Nanobody design against an IraD/Gp25-like protein

The target was an IraD/Gp25-like domain-containing protein from Silvanigrellales.

Target sequence: MRNIYNILNTRSSLSCSDFQECSKLSAIHFGLPSITHLSMESKIERQLLCNLVEKSINAFEHRLNFINVDFTHYDSLKKEAKLSLKAEYNEDDIVLNLILKISIWEFIVYE

Starting nanobody, numbered sequentially along the chain: QVQLQESGGGLVQAGGSLRLSCAASGSDLTNSIMGWYRQAPGKEREFVAAILGNIVTVYADSVKGRFTISRDNAKNTVYLQMNSLKPEDTAVYYCAVKDLDNGGKEYWGQGTQVTVSS

Structure prediction before any mutation:
């Protein structure tokens, strides 16, 4: 979905900490905080990435419900992290594959 | 130039509680991952708990439900409330901080001993 791509590839004005603690994100916070210092080899930082993505999508993609983001795999040779977004859209379950390319810090979204 | 000072360790009977503190100085660490690791004699250092902000927490399975991590950003301090302590929790506990505003630089405390007697 194009909106998911825009959310994940626009940098929010908030830091990771402020973003996670903000009880109600508004349009001025649109996007995802900078994640360039997160290690995809760290279990904790993988969980942080998933939580940030979930919060951003919940805040800015109103057509999705019951959003769950999991970290599935990190390919250290390609420098790519793969996440899975599961949600409900118009009463249908959907699964999106999210690939974060570490070399450019850009998300690619696939059905 | 971040310095970490752990405190609150000691000797406690099984079933008891301790609260560890780790005060950080030298920088604003609001945008950081703060956590606790532990190392028993003859064993590898193992993850215990971590927190980002005051909301996102991760716990090792062996301590989930018994330990609670929290932080006070105004004091640059992270806490570990340890309840229902077991002899298996005996270890040196280390504070760790990853500063997300400073290239992800990692800092470690010198450790505080926790001993749980049966």

All the structures and binding changes here came from computation, and none was measured.

Step 1. We begin with serine in place of Gly103, a CDR3 residue that only grazed the target's His37. Binding was predicted to be preserved, and the working design stayed as it was. Serine grazed His37 too, while the binder's Leu100 picked up the target's Cys16. There was apparently room for a small side chain.

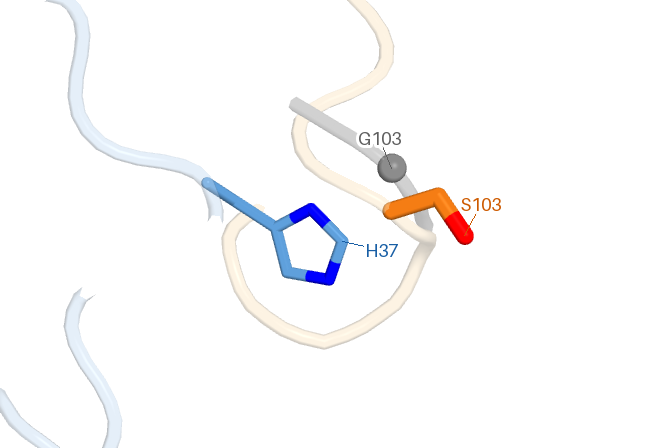
Serine replacing Gly103 near His37, with the old side chain gray, the new one orange and target residues blue. Throughout, dashed lines are the polar contacts of just the one model drawn; only those that persist from model to model count as bonds in the text.

Step 2. Next came alanine in place of Val58, which lay against the target's Ile44 and Gln47 from CDR2, and serine in place of Gly104, which brushed its His37. Carrying both, the binder was predicted to bind worse than the working design. No reliable pose emerged, and either swap could have been responsible.

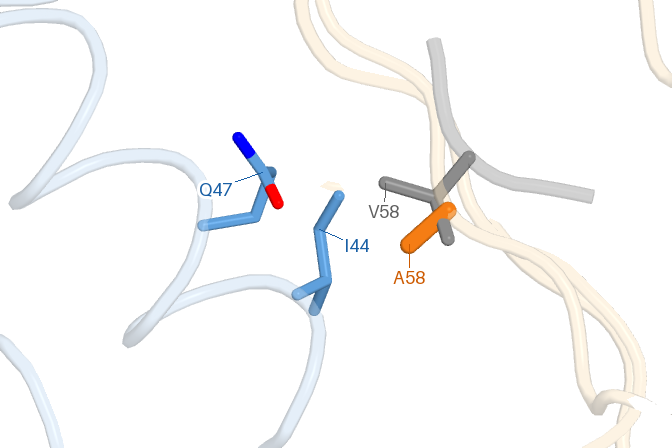
Alanine replacing Val58, with the target's Ile44 and Gln47.

Step 3. Phenylalanine went in place of Leu29, a CDR1 residue without steady contact, and isoleucine in place of Gly53, which skimmed the target's Ser17 and Glu21 from CDR2. The expected effect on affinity was strongly detrimental. The binder could not be placed with confidence. Both swaps added bulk, but their effects could not be separated.

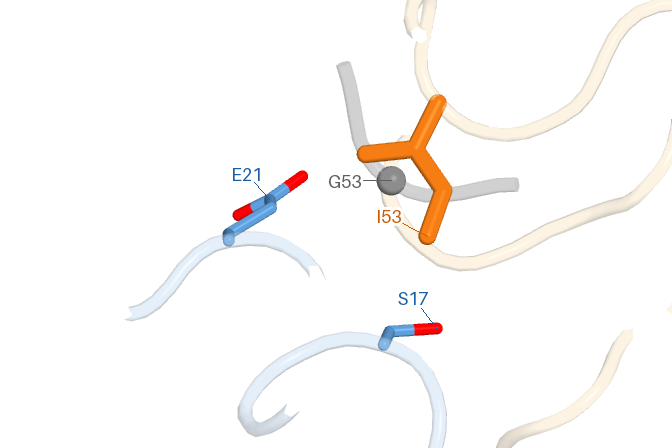
Isoleucine replacing Gly53, with the target's Ser17 and Glu21.

Step 4. This step put valine in place of Gly104, at the fringe of the target's His37. Per the model, it probably impaired recognition severely, and no dependable pose remained. So faint a contact hardly explains that. Perhaps CDR3 needed a backbone shape that glycine adopts easily.

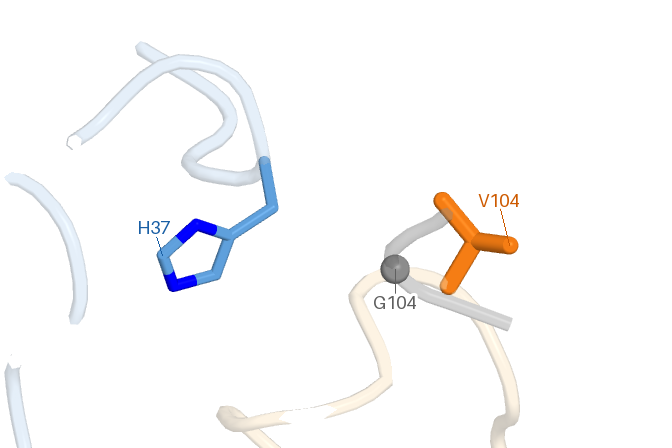
Valine replacing Gly104, with the target's His37.

Step 5. In CDR2, alanine went in place of Ile51, which had no steady contact, and phenylalanine in place of Leu52, which rested on the target's Cys16, Ser17 and Leu48. Once they were introduced, the modelled interaction strengthened greatly, giving a new working design. Phe52 kept those partners, and Ala51 just reached the target's Ile44. The binder's Ile33 and Val56 gained packing on Ile44, and Val56 on Gln47, though Asn31, Asn54 and Ile55 lost contacts. The ring may have filled its site better, but the swaps were tested together.

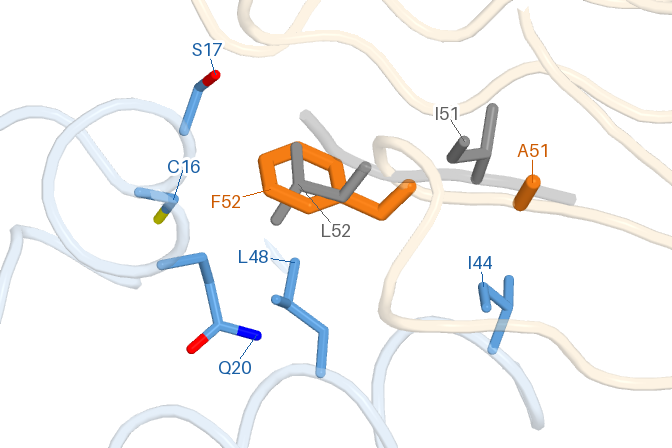
Phenylalanine replacing Leu52 and alanine replacing Ile51, with the target's Cys16, Ser17, Gln20, Ile44 and Leu48.

Step 6. Tyrosine went in place of Phe52, on the target's Cys16, Ser17 and Leu48, and histidine in place of Tyr59, whose backbone hydrogen-bonded to the target's Lys43. Predicted binding was badly impaired. Tyr52 bonded to the Ser17 backbone but left Cys16, His59 scarcely reached Lys43, and the binder's Thr30 and Asn31 lost their bonds to Ser17. The hydroxyl may have displaced them, though histidine could share the blame.

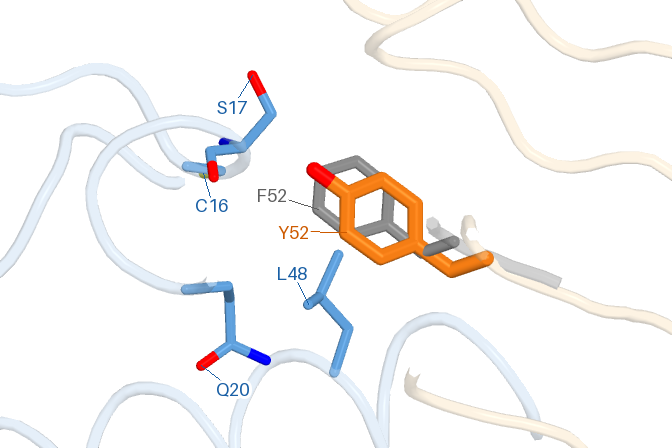
Tyrosine replacing Phe52, with the target's Cys16, Ser17, Gln20 and Leu48.

Step 7. Then came valine in place of Gly53, which by now made no steady contact. Carrying it, the binder was expected to bind better, and it became the working design. Valine settled against the target's Ser17 and Glu21, and the binder's Ile55 regained Glu21. The added packing seemingly outweighed a lost backbone hydrogen bond from Thr30 to the target's Ser17.

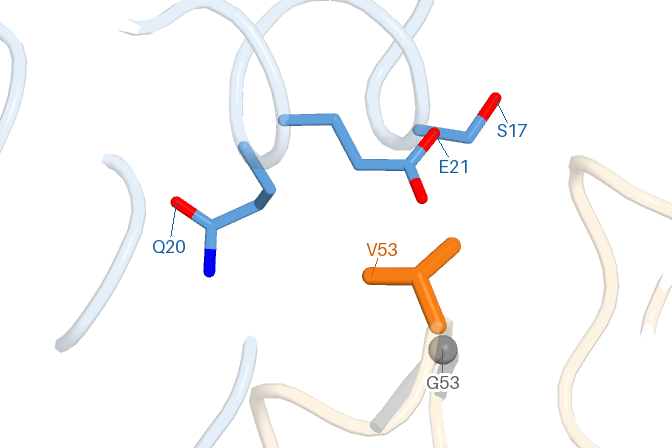
Valine replacing Gly53, with the target's Ser17, Gln20 and Glu21.

Step 8. Tyrosine went in place of Val56, nestled in CDR2 against the target's Ile44, Gln47, Leu48 and Asn51, and lysine in place of Gly104, near its His37. The predicted effect on affinity was very harmful, with no trustworthy pose. Tyrosine may have crowded a snug site, although losing the glycine might have sufficed.

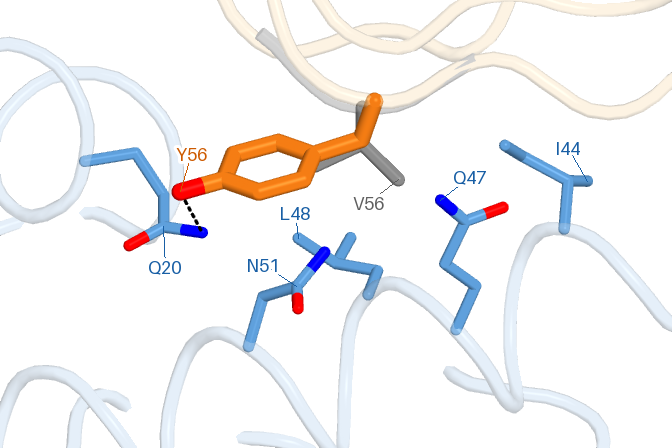
Tyrosine replacing Val56, with the target's Gln20, Ile44, Gln47, Leu48 and Asn51.

Step 9. Here we had methionine in place of Ile55, which leaned on the target's Gln20 and Glu21 from CDR2. According to the model, recognition probably suffered heavily. No convincing pose was found. Methionine is also hydrophobic, so isoleucine's compact, branched shape may have been what mattered.

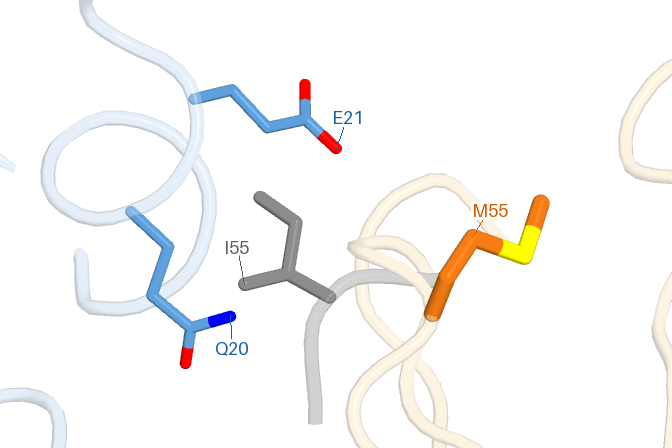
Methionine replacing Ile55, with the target's Gln20 and Glu21.

Step 10. Leucine went back in place of Phe52, on the target's Cys16, Ser17 and Leu48. With that swap, the computed interaction weakened. Leucine kept those partners and added Gln20, but among other shifts the binder's Ile33 and Ala50 lost the target's Ile44. This isolated a benefit of phenylalanine, which perhaps seated the neighboring residues better.

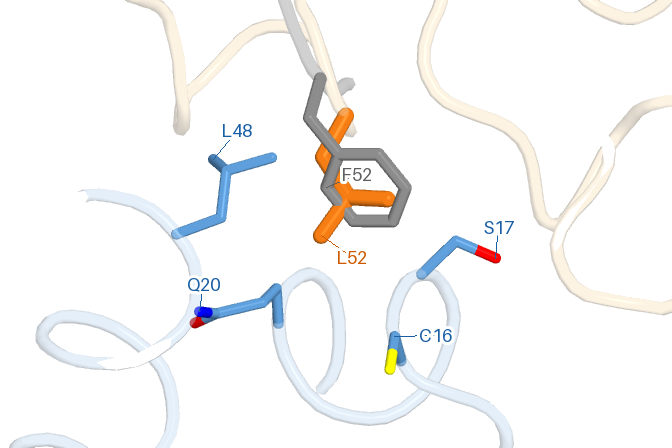
Leucine replacing Phe52, with the target's Cys16, Ser17, Gln20 and Leu48.

Step 11. Now isoleucine went in place of Val53, against the target's Ser17 and Glu21. Modelled binding was essentially preserved, and valine stayed. Isoleucine touched the same residues, so its extra carbon apparently added little. Its acceptance cast suspicion on Phe29 in step 3, although the surrounding loop had since changed.

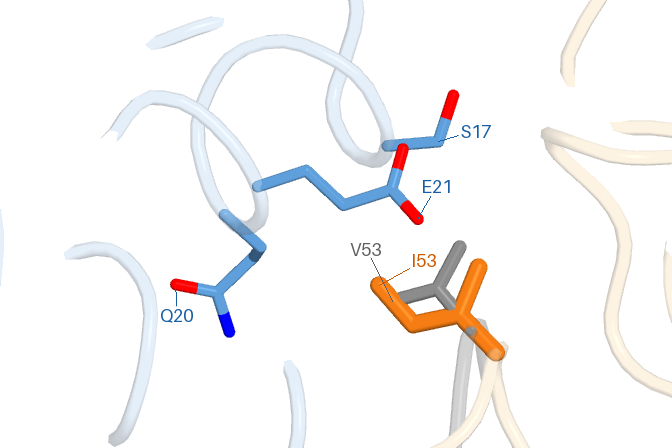
Isoleucine replacing Val53, with the target's Ser17, Gln20 and Glu21.

Step 12. Threonine went in place of Ile55, on the target's Gln20 and Glu21, and glutamine in place of Gly103, at the edge of its His37. With these, the binder was predicted to bind far worse than the working design, and its pose was uncertain. Threonine keeps the branching but offers less nonpolar surface, a possible cause that could not be separated from glutamine's effect.

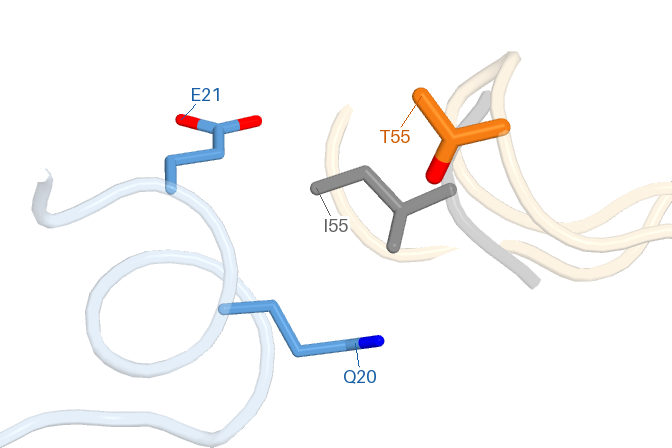
Threonine replacing Ile55, with the target's Gln20 and Glu21.

Step 13. Glutamine in place of Gly103, near the target's His37, was now paired with tyrosine in place of Asn31, a CDR1 residue that touched the target's Ser17 and hydrogen-bonded to its backbone. The expected effect on affinity was sharply negative. No pose was credible. A bulky ring might not reproduce asparagine's close bond, but glutamine was again a suspect.

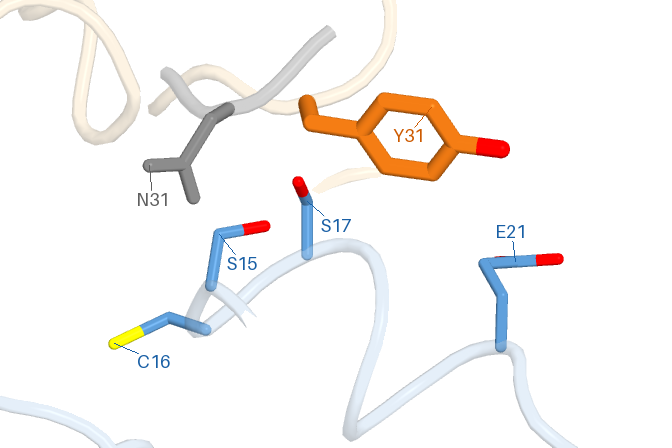
Tyrosine replacing Asn31, with the target's Ser15, Cys16, Ser17 and Glu21.

Step 14. In CDR1, serine went in place of Thr30, which brushed the target's Ser17 and Glu21, and glutamine in place of Asn31, bonded to Ser17. By the model's account, recognition was probably impaired. Yet both new residues hydrogen-bonded to Ser17, and Gln31 also to the target's Ser15. Meanwhile the binder's Lys98 lost its bond to the target's His37 backbone, so gains at one loop may have cost the fit at another.

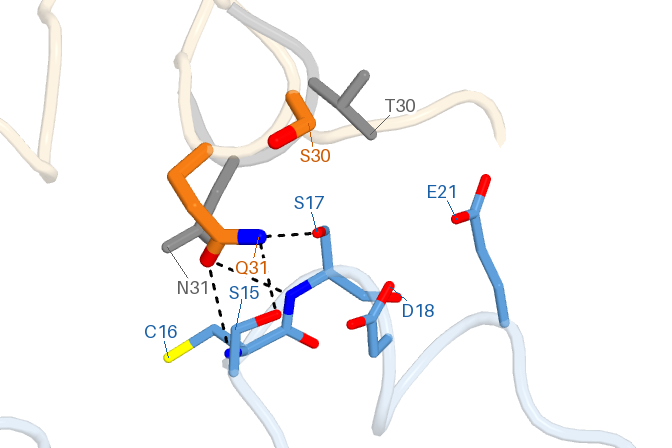
Glutamine replacing Asn31 and serine replacing Thr30, with the target's Ser15, Cys16, Ser17, Asp18 and Glu21.

Step 15. Glutamine went in place of Lys105, a CDR3 residue with no lasting target contact. After the swap, the predicted interaction persisted much as before, and the working design was retained. Glutamine made no steady contact either, suggesting that this charge mattered little.

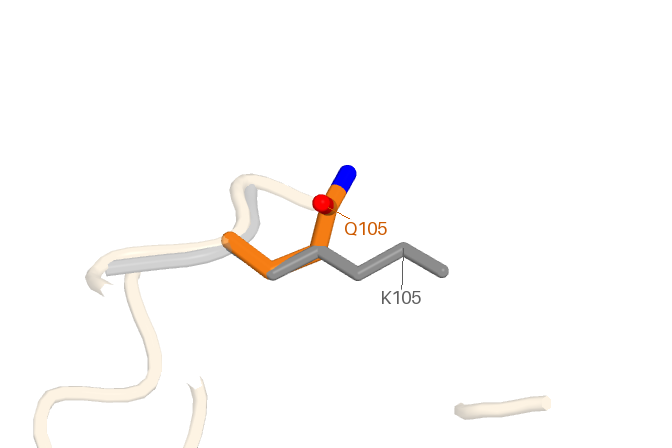
Glutamine replacing Lys105, with no target residue near enough to draw.

Step 16. Two earlier swaps met: alanine in place of Val58, then on the target's Lys43, Ile44 and Gln47, and serine in place of Gly103, beside its His37. Predicted binding improved, and both entered the working design. Ala58 gave up Gln47, and Ser103 still only grazed His37. The binder's framework gained contacts with the target's Lys43, through packing by Phe47 and a salt bridge from Asp61. A smaller residue at 58 may have let the framework approach, though neither swap was tested alone in this background.

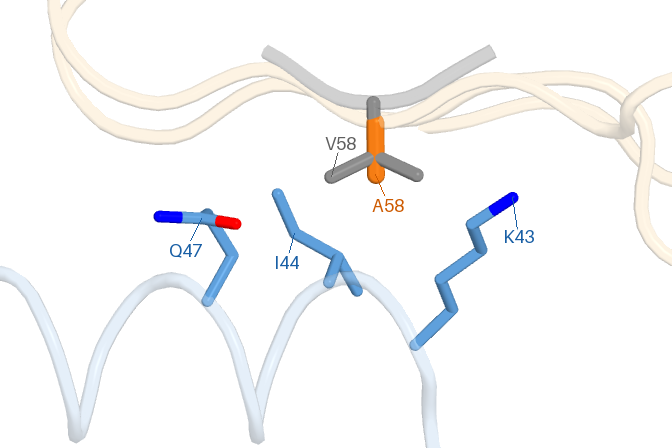
Alanine replacing Val58, with the target's Lys43, Ile44 and Gln47.

Step 17. Proline went in place of Val56, on the target's Gln47, Leu48 and Asn51, and threonine in place of Tyr59, backbone-bonded to its Lys43. So altered, the binder was expected to bind much worse than the working design. It had no well-defined pose. Proline restricts the backbone and threonine removes a large ring, so either might have distorted CDR2.

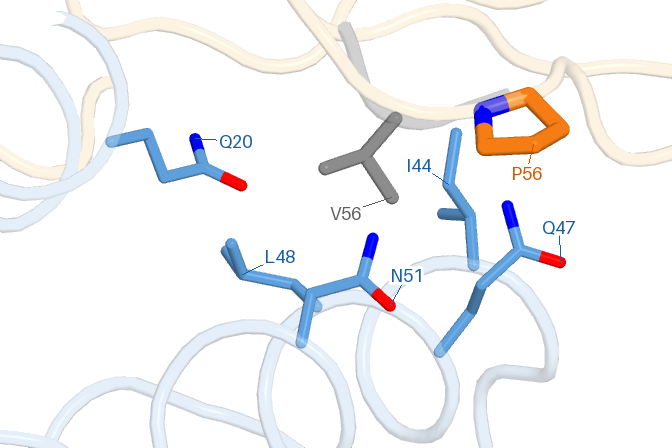
Proline replacing Val56, with the target's Gln20, Ile44, Gln47, Leu48 and Asn51.

Step 18. Leucine went in place of Phe52, on the target's Cys16, Ser17 and Leu48, and tyrosine in place of Ala58, on its Lys43 and Ile44. The computed effect on affinity was severely detrimental. Leu52 kept the same partners, while Tyr58 lay on Ile44 and Gln47 and hydrogen-bonded to the target's Asn51. However, the binder's Phe47 shifted from Lys43 to Ile44, which Ile33 lost. Leucine had already been costly alone, and tyrosine's bulk may have compounded that.

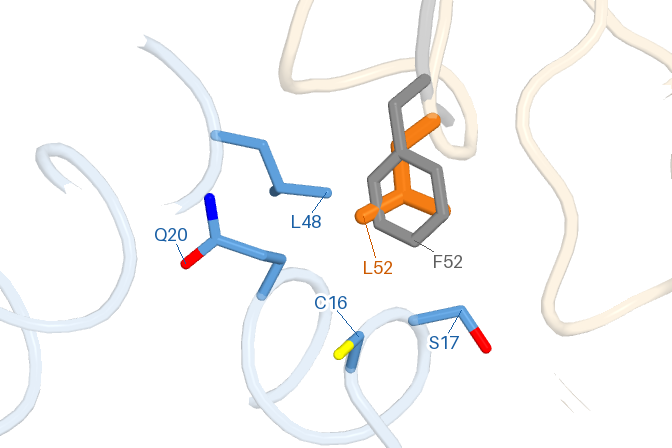
Leucine replacing Phe52, with the target's Cys16, Ser17, Gln20 and Leu48.

Step 19. Methionine went in place of Ile55, on the target's Gln20 and Glu21, and glutamate in place of Gly104, near its His37. Per the model, the pair probably damaged recognition greatly, leaving no reliable pose. Single swaps at each position had already done likewise, so either could account for it.

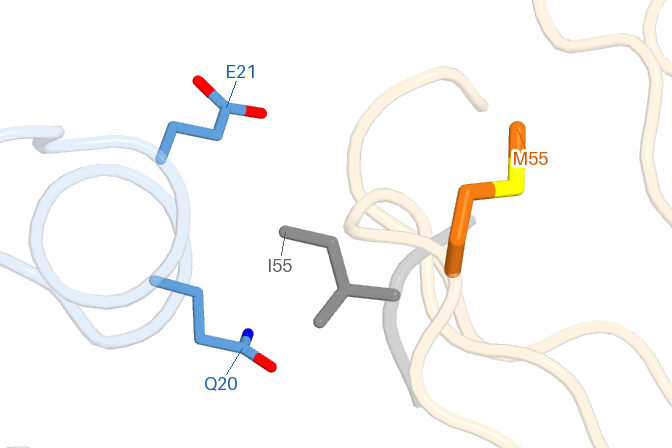
Methionine replacing Ile55, with the target's Gln20 and Glu21.

The best design was therefore that of step 16, carrying Ala51, Phe52, Val53, Ala58 and Ser103. It had a confidently modelled interface and was predicted to bind far better than the starting nanobody.

Final sequence: QVQLQESGGGLVQAGGSLRLSCAASGSDLTNSIMGWYRQAPGKEREFVAAAFVNIVTAYADSVKGRFTISRDNAKNTVYLQMNSLKPEDTAVYYCAVKDLDNSGKEYWGQGTQVTVSS

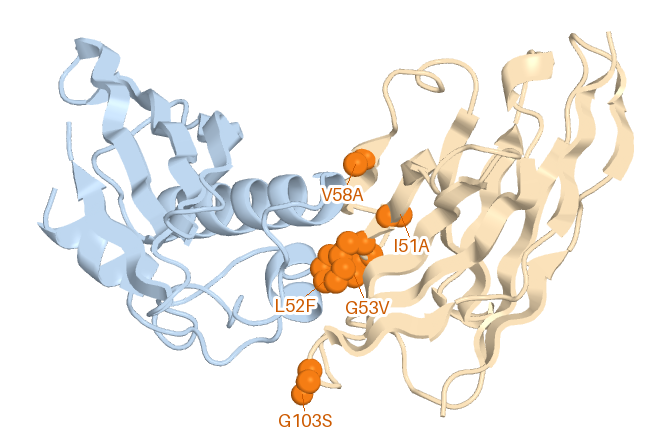
The final complex, with the target pale blue, the binder pale orange and side chains differing from the start as orange spheres.

So what did this target want? The predictions favored a closely fitted, largely nonpolar CDR2 against its helices. That meant phenylalanine at binder position 52, on the target's Cys16, Ser17 and Leu48; valine or isoleucine at 53 and isoleucine at 55, by its Glu21; and valine at 56, by its Gln47, Leu48 and Asn51. Alanine at 58, accompanied by serine at 103, suited the surface around the target's Lys43 and Ile44.

Polar contacts framed that core. The binder's Asn31 bonded to the target's Ser17, Tyr59's backbone and Asp61 engaged the target's Lys43, and Lys98 met its Glu45 and His37 backbone, although none of these binder residues was varied alone.

The predictions argued against leucine at 52, methionine at 55 and giving up Gly104, whose every replacement accompanied a loss. More tentatively, since they came only in pairs, they discouraged tyrosine at 31, 52, 56 or 58, proline at 56, replacing Tyr59, and glutamine at 103. Overall, they favored a snug fit over added hydrogen bonds that came at the expense of existing contacts.